Target, S-adenosyl-methyltransferase MraW: MFPERGFSYHHDAQLDMRMDQTQSLSAYEVVNEWSFESLVRIFHRYGEEKFSKQIARRIEQNREQQPINTTLELVDIIKEGIPAKARRKGGHPAKRIFQAIRIAVNDELSAFEDSLEQAIELVKVDGRISVITFHSLEDRLCKQMFQEYEKGPEVPRGLPVIPEAYTPKLKRVNRKPIIATEDDLEINNRARSAKLRVAEILK

Starting antibody Fv, numbered sequentially along each chain: VH: QVQLVQSGAEVKKPGASVKVSCKAFGYTFTDYDIHWVRQAPGQGLEWVGWIVPDSGNTRYAQKFQGRVTMTRDTSISTAYMELSRLRSDDTAVYYCARSEDDLEGAFDSWGQGTMVTVSS VL: DIQMTQSPSSVSASVGDRVTIACQASQYIFKDLNWYQQRPGKAPQLLIYAANKLHSGVPSRFSGSGSGTDFTLTINSLQPEDFATYYCQQDLRASRTFGGGTKLEIK

Folding the sequences together gives this model.
Amino acid sequence: MFPERGFSYHHDAQLDMRMDQTQSLSAYEVVNEWSFESLVRIFHRYGEEKFSKQIARRIEQNREQQPINTTLELVDIIKEGIPAKARRKGGHPAKRIFQAIRIAVNDELSAFEDSLEQAIELVKVDGRISVITFHSLEDRLCKQMFQEYEKGPEVPRGLPVIPEAYTPKLKRVNRKPIIATEDDLEINNRARSAKLRVAEILK
Amino acid sequence: QVQLVQSGAEVKKPGASVKVSCKAFGYTFTDYDIHWVRQAPGQGLEWVGWIVPDSGNTRYAQKFQGRVTMTRDTSISTAYMELSRLRSDDTAVYYCARSEDDLEGAFDSWGQGTMVTVSS
Amino acid sequence: DIQMTQSPSSVSASVGDRVTIACQASQYIFKDLNWYQQRPGKAPQLLIYAANKLHSGVPSRFSGSGSGTDFTLTINSLQPEDFATYYCQQDLRASRTFGGGTKLEIK
């Protein structure tokens, strides 16, 4: 991580967060130019933030008066959107928001989601898809996608035979994620957060 | 039954100002942003700006900066758009619309439109 | 600002036809794209939000697809009430922008 590029909320830096510096989208643009609703969405979806709307409104209020330029300016604004009682619990108050912005800037979940959809469409019947994730949001998204394809479209009431269009595309091989063993943890500390999900294509 | 009801048509001379109202019904006015969109005759839709009814914060399209003012009166659930120094090319139907969080910011309800005609 | 380009500007079709309308954003907008239908003399109405999610009450013959910069609205089996103008709109930015519109006319 390069703290001078705004990846850390412990150092004051320009709002950047780009891994690929040739791309046009930066944390500055997300924070200052994205709609209220887009901010709420990424804070909730990518950050799992309980106070997404409150934080997004504080960002909006501040940026309409003067652009938000640095990471520590953003940290102060985030704190304004979280009740003091809630700030005393858990980790750093800006952690979830910085994670959400980083994910959005670097398109970290869109690429995962698109790749998984393509795999589901391309894998042959009886083939299997194995997904290893290192972040709870990736695991949740994988679980949700597998569940939706396993459930299939909602079937209208009263059909005597379920048409093929309503049958499942896949089934989950494991319903609970497979987690790292103690041996894996001794070799690689990233394995502590690793979760494995497997699905089998049915049609 | 969300409804946005706009004020009636206006005819103005160049150089004048117009103020269009948009009254909200069927929901808590301060919970949703109000956008203004215009459409010149035979033309497409053009975003003018928005207002946050709770705070009064606004943002305007660059084209209208300095000529448009958006306000609201929360006691009567009404948003206003005032466009000054009118020109003939400001002739358009002006719509208000609300954006919906649960629809990721899409405009789920529109007013009926207010025709503003600018002629000498 | 993000420029939204629609094509074609108009299309003639018959009842029962399948029609596709394209929308291209000048920058990556993820799935932050909405589609509106405007019948003559009426305000626009929301059809699709978030690129592919059907708004409540919209018939299933409408569908949206795409992400990033390239998006498509598809109408399967056109009905008489579908002859209208269609607009795409990005809502990634606070400053929204619309496409130029696609007029769907009866052949």
């Amino acid at each position: 991580m390069f703290p001078e590029r705004g990846f850390s909320y412990h150092h004051d830096a320009q709002l950047d967060m780009r891994m690929d510096q040739t791309q046009s989208l930066s944390a500055y643009e997300v924070v200052n130019e994205w709609s209220f609703e887009s901010l709420v969405r990424i804070f909730h979806r990518y950050g799992e933030e309980k106070f997404s709307k409150q934080i997004a409104r504080r960002i909006e209020q501040n940026r309409e008066q003067q652009p938000i330029n640095t990471t520590l300016e953003l940290v102060d604004i985030i704190k304004e959107g979280i009740p003091a009682k809630a700030r005393r619990k858990g980790g750093h108050p800006a952690k979830r928001i910085f994670q959400a912005i980083r994910i959005a800037v670097n398109d970290e979940l869109s690429a995962f989601e698109d790749s998984l959809e393509q795999a589901i469409e391309l894998v042959k019947v009886d083939g299997r898809i194995s997904v290893i994730t290192f972040h709870s949001l990736e695991d949740r998204l994988c679980k949700q996608m597998f569940q939706e394809y396993e459930k299939g479209p909602e079937v209208p009431r009263g059909l005597p035979v379920i048409p093929e269009a309503y049958t499942p595309k896949l089934k989950r091989v494991n319903r609970k994620p497979i987690i790292a063993t103690e041996d894996d943890l001794e070799i690689n500390n990233r394995a502590r957060s690793a979760k494995l999900r497997v699905a089998e294509i049915l049609k | 039954q969300v409804q946005l009801v706009q004020s009636g048509a206006e005819v103005k001379k160049p150089g004048a100002s117009v103020k269009v109202s948009c009254k909200a019904f069927g929901y808590t006015f301060t919970d949703y942003d109000i956008h203004w969109v215009r459409q010149a005759p035979g033309q497409g839709l053009e975003w003018v700006g928005w207002i946050v009814p709770d705070s009064g914060n606004t943002r305007y399209a660059q084209k209208f900066q300095g000529r448009v003012t958006m306000t609201r009166d929360t006691s009567i659930s009404t948003a206003y758009m005032e466009l000054s120094r009118l020109r003939s090319d400001d002739t358009a139907v002006y719509y208000c619309a609300r954006s919906e969080d649960d629809l990721e910011g899409a405009f789920d309800s529109w007013g009926q439109g207010t025709m503003v005609t600018v002629s000498s | 600002d993000i420029q939204m380009t629609q094509s074609p500007s108009s299309v003639s079709a018959s009842v029962g036809d399948r029609v596709t309308i394209a929308c291209q954003a000048s920058q990556y907008i993820f799935k932050d794209l909405n589609w509106y239908q405007q019948r003559p003399g009426k305000a626009p109405q929301l059809l699709i939000y978030a690129a592919n999610k059907l708004h409540s009450g919209v018939p299933s013959r409408f569908s949206g697809s795409g992400s990033g910069t390239d998006f498509t609205l598809t109408i399967n089996s056109l009905q008489p009430e579908d002859f209208a103008t269609y607009y795409c709109q990005q809502d990634l930015r606070a400053s929204r922008t619309f496409g130029g519109g696609t007029k769907l006319e009866i052949k």

All structures and binding effects described here are computed, not measured.

## Variant 1

The starting design is the first template. Its heavy-chain Arg59 forms salt bridges with target Glu33 and Glu64, while heavy-chain Gly105 grazes target Glu37. Do Arg59 to Tyr and Gly105 to Leu make a weaker or stronger partner?

Result: Weaker, by prediction. No reliable pose emerges, but losing arginine's charge beside two glutamates may contribute.

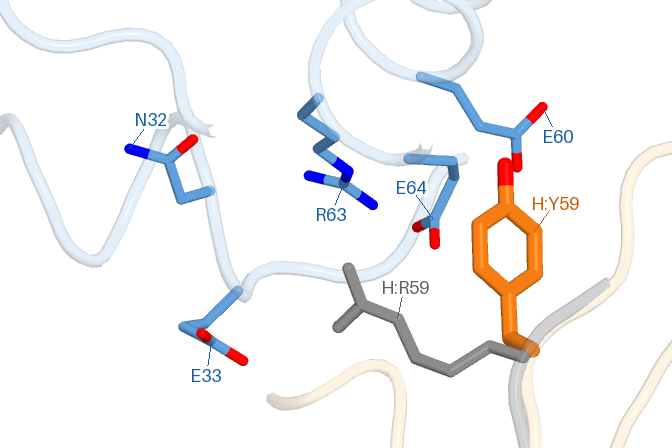
Heavy-chain Arg59 (gray) to Tyr (orange), overlaid on the template's pose, near target Asn32, Glu33 and Glu64 (blue). Each close-up shows one of several predicted models, with close polar atoms joined by dashes; some don't hold up in repeat predictions, and the text doesn't count them.

## Variant 2

Light-chain Tyr28 brushes target Asp107 and Ser110. What does Tyr28 to Arg do to binding, together with the salt-bridging heavy-chain Arg59 to Met?

Result: It weakens predicted binding. The pose is uncertain, though methionine, like tyrosine, cannot supply Arg59's salt bridges.

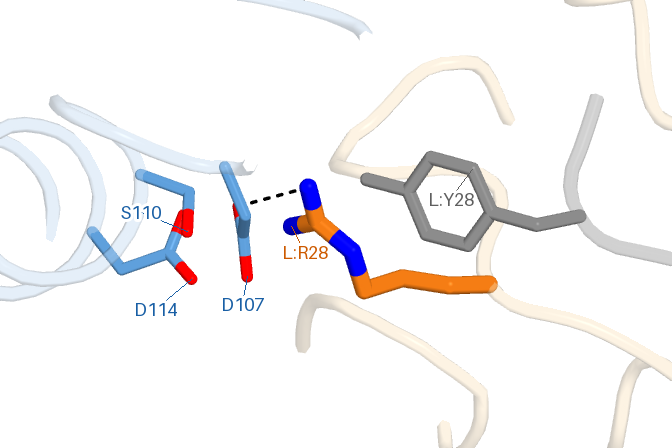
Light-chain Tyr28 to Arg, with target Asp107, Ser110 and Asp114.

## Variant 3

Heavy-chain Asp101 pairs with target Lys53 but sits near like-charged Glu37. Light-chain Leu92 rests against target Trp34. Would Asp101 to Tyr and Leu92 to Lys hurt binding?

Result: No, they are predicted to help, and this becomes the template. Tyr101 lies against target Phe36, Glu37, Val40 and Lys53, while Lys92 keeps the Trp34 contact. Trading charge repulsion for packing at 101 may explain the gain, though neither replacement is isolated.

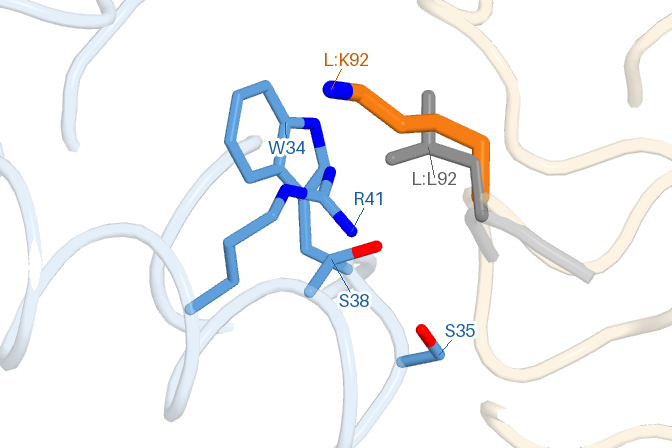
Light-chain Leu92 to Lys, overlaid on the variant's pose, with target Trp34, Ser35, Ser38 and Arg41.

## Variant 4

Heavy-chain Thr58 scarcely reaches target Glu64, and light-chain Lys92 leans on target Trp34. Which way do you predict Thr58 to Arg and Lys92 to Tyr shift affinity?

Result: Downward; predicted affinity drops sharply. There is no dependable pose, but a ring at 92 might crowd the interface.

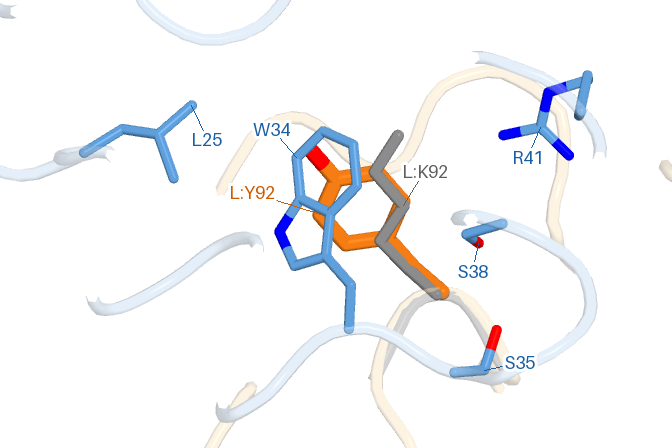
Light-chain Lys92 to Tyr, overlaid on the template's pose, with target Leu25, Trp34 and Ser38.

## Variant 5

Light-chain Ser56 makes no lasting target contact. Which direction does affinity move with Ser56 to Thr?

Result: Nowhere much, by prediction, so the template stays. Threonine also makes no steady contact, which probably explains why.

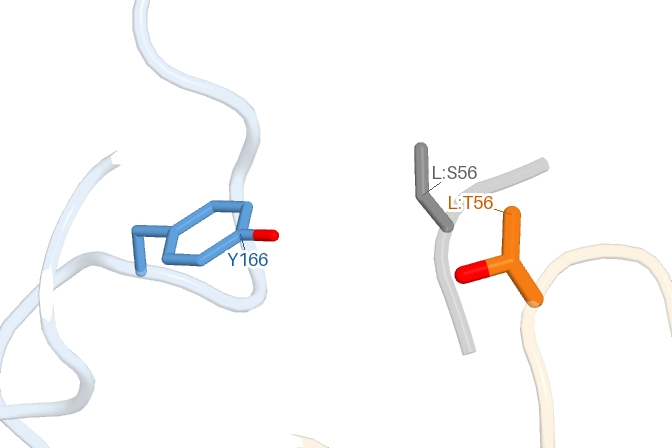
Light-chain Ser56 to Thr, with target Tyr166.

## Variant 6

Heavy-chain Tyr101 covers the target's Phe36 patch, and light-chain Phe30 meets target Arg41, Glu113 and Glu117. Do Tyr101 to Asp and Phe30 to Arg make a weaker or stronger partner?

Result: Much weaker, by prediction, with no trustworthy pose. Swapping both rings for charged groups plausibly sacrifices packing and restores repulsion with target Glu37.

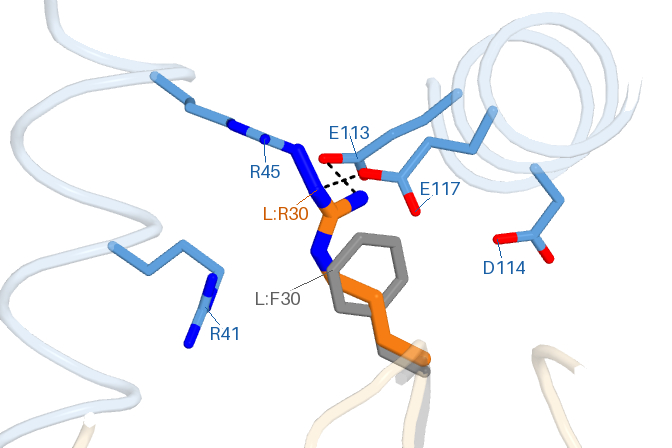
Light-chain Phe30 to Arg, with target Arg41, Arg45, Glu113 and Glu117.

## Variant 7

Heavy-chain Asp33 lies near target Glu60. Light-chain Arg93 salt-bridges target Glu29 and touches Glu33 there. What do Asp33 to Glu and Arg93 to Gly do to binding?

Result: They greatly weaken predicted binding. The new contacts are unclear, but glycine forfeits the salt bridge and may loosen its loop.

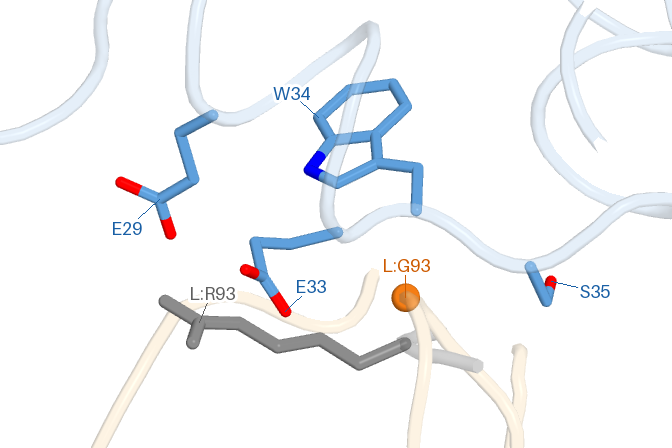
Light-chain Arg93 to Gly, overlaid on the template's pose, with target Glu29 and Glu33.

## Variant 8

Heavy-chain Tyr101 contacts target Phe36, Glu37, Val40 and Lys53. Would Tyr101 to Leu hurt how the binder sticks?

Result: No, it is expected to help, and Leu101 joins the template. Leucine touches the same residues, so the contacts alone do not explain the gain. A smaller, wholly nonpolar side chain may fit better.

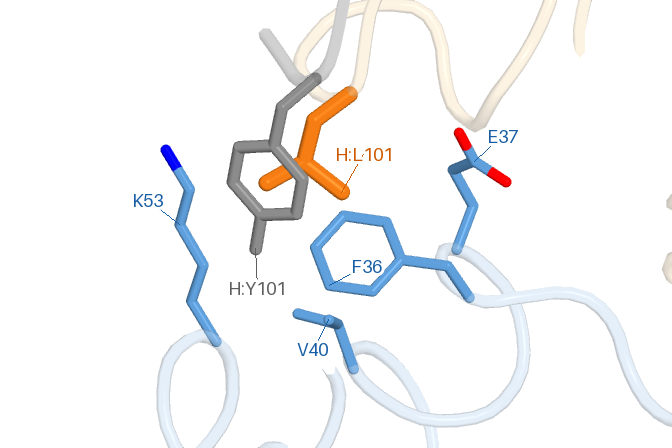
Heavy-chain Tyr101 to Leu, with target Phe36, Glu37, Val40 and Lys53.

## Variant 9

Light-chain Lys31 touches target Glu117, while light-chain Asp32 hydrogen-bonds to target Ser38 and pairs with Arg41. Which way should Lys31 to Arg and Asp32 to Phe shift affinity?

Result: Steeply downward, the prediction says, and no clear pose forms. Losing aspartate's polar contacts seems a likelier cause than the conservative replacement at 31.

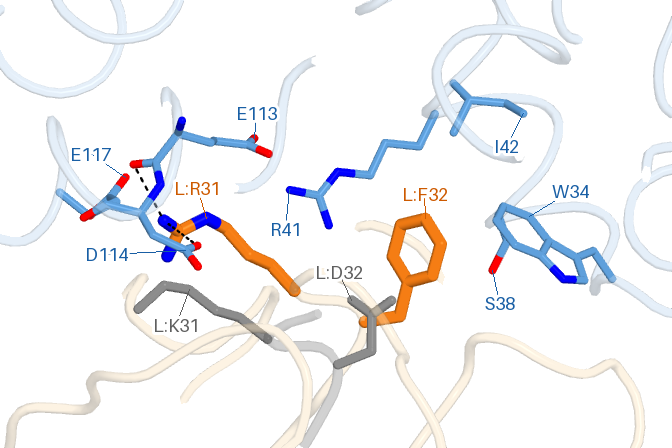
Light-chain Lys31 to Arg and Asp32 to Phe, with target Ser38, Arg41 and Glu117.

## Variant 10

Light-chain Ala94 shares a backbone hydrogen bond with target Glu33, and light-chain Arg96 salt-bridges target Glu37. Where does affinity move with Ala94 to Arg and Arg96 to His?

Result: Far downward, as computed. The pose is unresolved, but shorter, mostly neutral histidine probably loses the salt bridge, and arginine may be too bulky at 94.

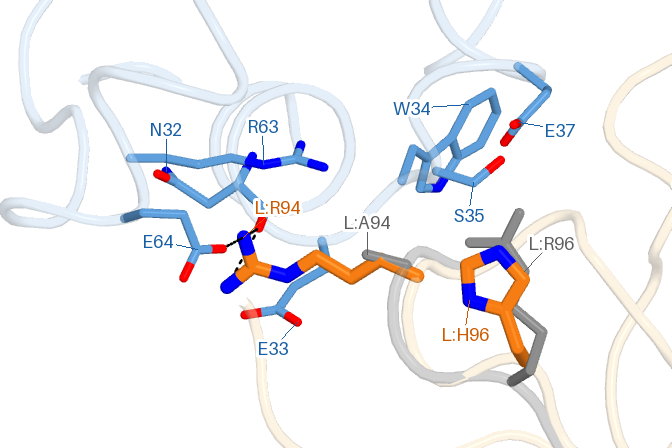
Light-chain Ala94 to Arg and Arg96 to His, with target Glu33, Trp34 and Glu37.

## Variant 11

Heavy-chain Val52 skims target Arg57 and Glu60. Light-chain Lys92 touches target Trp34, close to positively charged Arg41. Do Val52 to Asn and Lys92 to Leu make a weaker or stronger partner?

Result: Stronger, by prediction, and both enter the template. Asn52 hydrogen-bonds to target Glu60, while Leu92 keeps the packing without the like charge. Heavy-chain Ser99 also gains a hydrogen bond to target Glu37. Either replacement, or both, could be responsible.

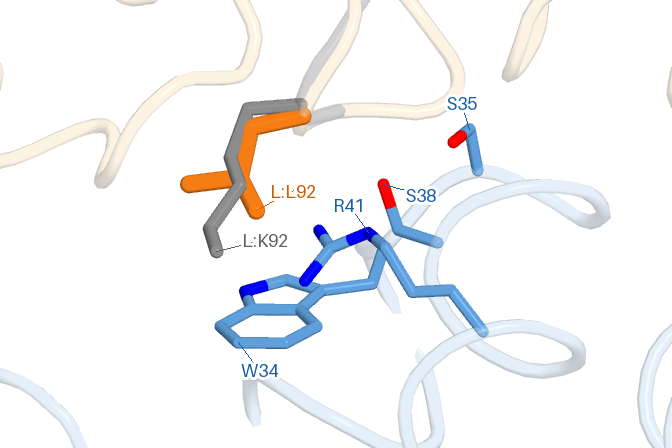
Light-chain Lys92 to Leu, with target Trp34, Ser35, Ser38 and Arg41.

## Variant 12

Heavy-chain Leu101 sits on the target's Phe36 patch, and heavy-chain Glu104 pairs with target Arg41. What do Leu101 to Ile and Glu104 to Lys do to binding?

Result: Nothing notable; predicted binding holds steady and the template stays. Ile101 keeps leucine's contacts. Lys104 loses the salt bridge, suggesting that it is dispensable, unless the replacements offset each other.

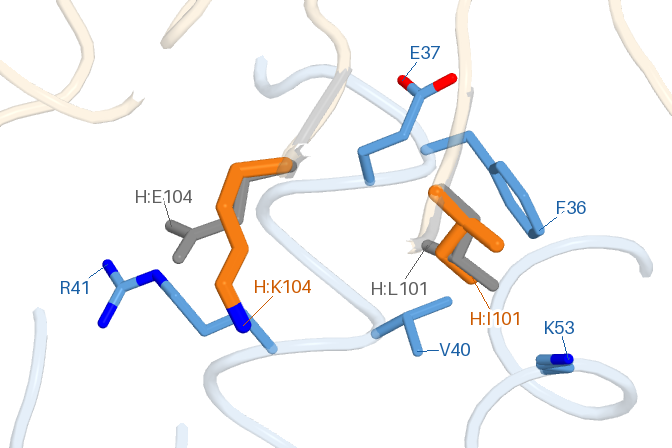
Heavy-chain Leu101 to Ile and Glu104 to Lys, overlaid on the variant's pose, with target Phe36, Val40 and Arg41.

## Variant 13

Heavy-chain Asp33 salt-bridges target Arg57. Light-chain Leu92 meets target Trp34, its backbone hydrogen-bonding to target Ser35 and Ser38. Would Asp33 to Thr and Leu92 to Tyr hurt binding?

Result: Yes, they are predicted to hurt badly. Tyrosine at 92 again accompanies an unreliable pose, which suggests crowding without proving it.

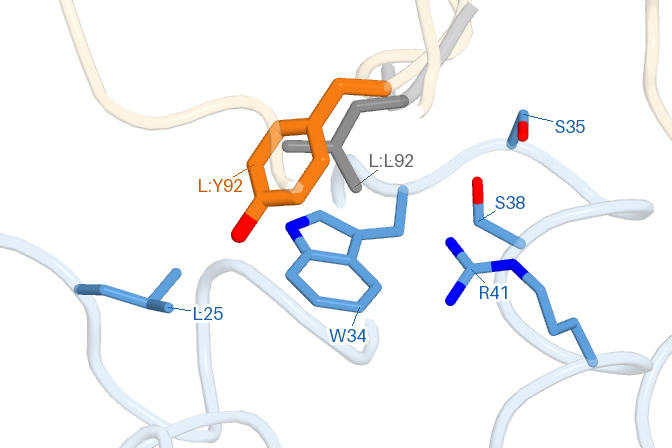
Light-chain Leu92 to Tyr, overlaid on the template's pose, with target Trp34, Ser35 and Ser38.

## Variant 14

Heavy-chain Asp33 attracts target Arg57 but also faces acidic Glu37 and Glu60, while light-chain Leu92 lies against target Trp34. Which way should Asp33 to Asn and Leu92 to Gln shift affinity?

Result: Neither; predicted affinity is about unchanged, and the template stands. Gln92 preserves leucine's contacts. Asn33 hardly touches the target, so lost attraction and relieved repulsion may cancel.

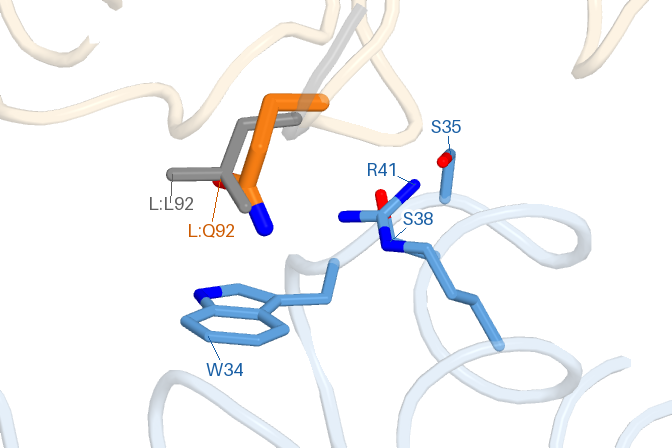
Light-chain Leu92 to Gln, with target Trp34, Ser35, Ser38 and Arg41.

## Variant 15

Heavy-chain Asn57 rests on target Glu64, and light-chain Tyr28 grazes target Asp107 and Ser110. Where does affinity move with Asn57 to Leu and Tyr28 to His?

Result: Computed affinity stays roughly put, so neither is kept. Leu57 contacts target Gln61 instead, and His28 only brushes target Asp107. Both positions seem peripheral.

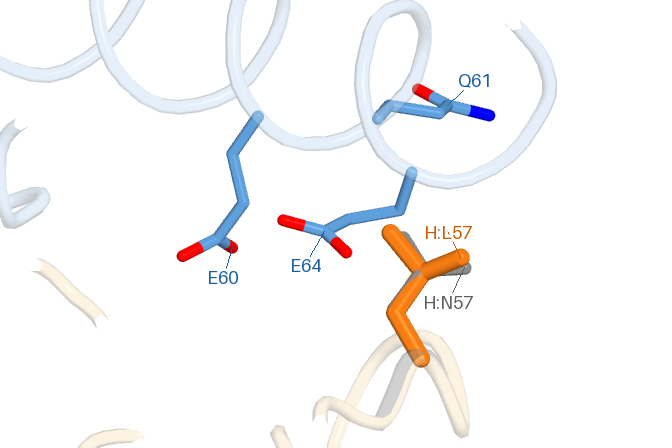
Heavy-chain Asn57 to Leu, overlaid on the variant's pose, with target Glu60, Gln61 and Glu64.

## Variant 16

Heavy-chain Arg59 bridges target Glu33 and Glu64 and hydrogen-bonds to the backbone of target Asn32. Is the Arg59 to Asn variant a weaker or stronger partner?

Result: Weaker, by prediction. Asn59 holds no steady contact, and heavy-chain Asn52 loses its bond to target Glu60. This lone replacement suggests that arginine's reach and charge matter.

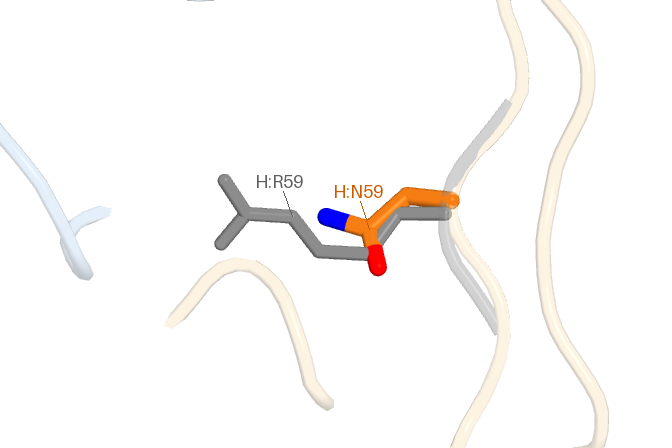
Heavy-chain Arg59 to Asn, overlaid on the variant's pose, with no target residue near enough to draw.

## What the predictions favor

Variant 11 is the best design, differing from the start by heavy-chain Val52 to Asn and Asp101 to Leu. It is predicted to bind far better than the start, with moderate confidence in the modelled interface.

Final sequence: VH: QVQLVQSGAEVKKPGASVKVSCKAFGYTFTDYDIHWVRQAPGQGLEWVGWINPDSGNTRYAQKFQGRVTMTRDTSISTAYMELSRLRSDDTAVYYCARSELDLEGAFDSWGQGTMVTVSS VL: DIQMTQSPSSVSASVGDRVTIACQASQYIFKDLNWYQQRPGKAPQLLIYAANKLHSGVPSRFSGSGSGTDFTLTINSLQPEDFATYYCQQDLRASRTFGGGTKLEIK

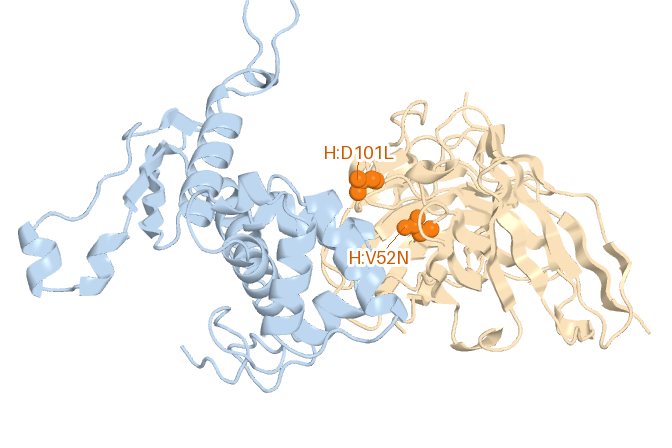
The final complex, with the target pale blue, the binder pale orange and side chains differing from the start as orange spheres.

On the heavy chain, the predictions most clearly favor leucine, or perhaps isoleucine, at 101 against target Phe36 and Val40, and arginine at 59 reaching target Glu33 and Glu64. A hydrogen-bonding asparagine at 52 may also help.

On the light chain, where the interface evidence comes from paired replacements, they favor keeping Asp32, Arg93 and Arg96 opposite target Arg41, Glu29 and Glu37, respectively. Leucine or glutamine at 92 and a small alanine at 94 suit the loop's backbone hydrogen bonds to target Glu33, Ser35 and Ser38.

They argue against an acid at heavy-chain 101, aromatic rings at light-chain 32 or 92, and removing the arginines that meet the target's glutamates.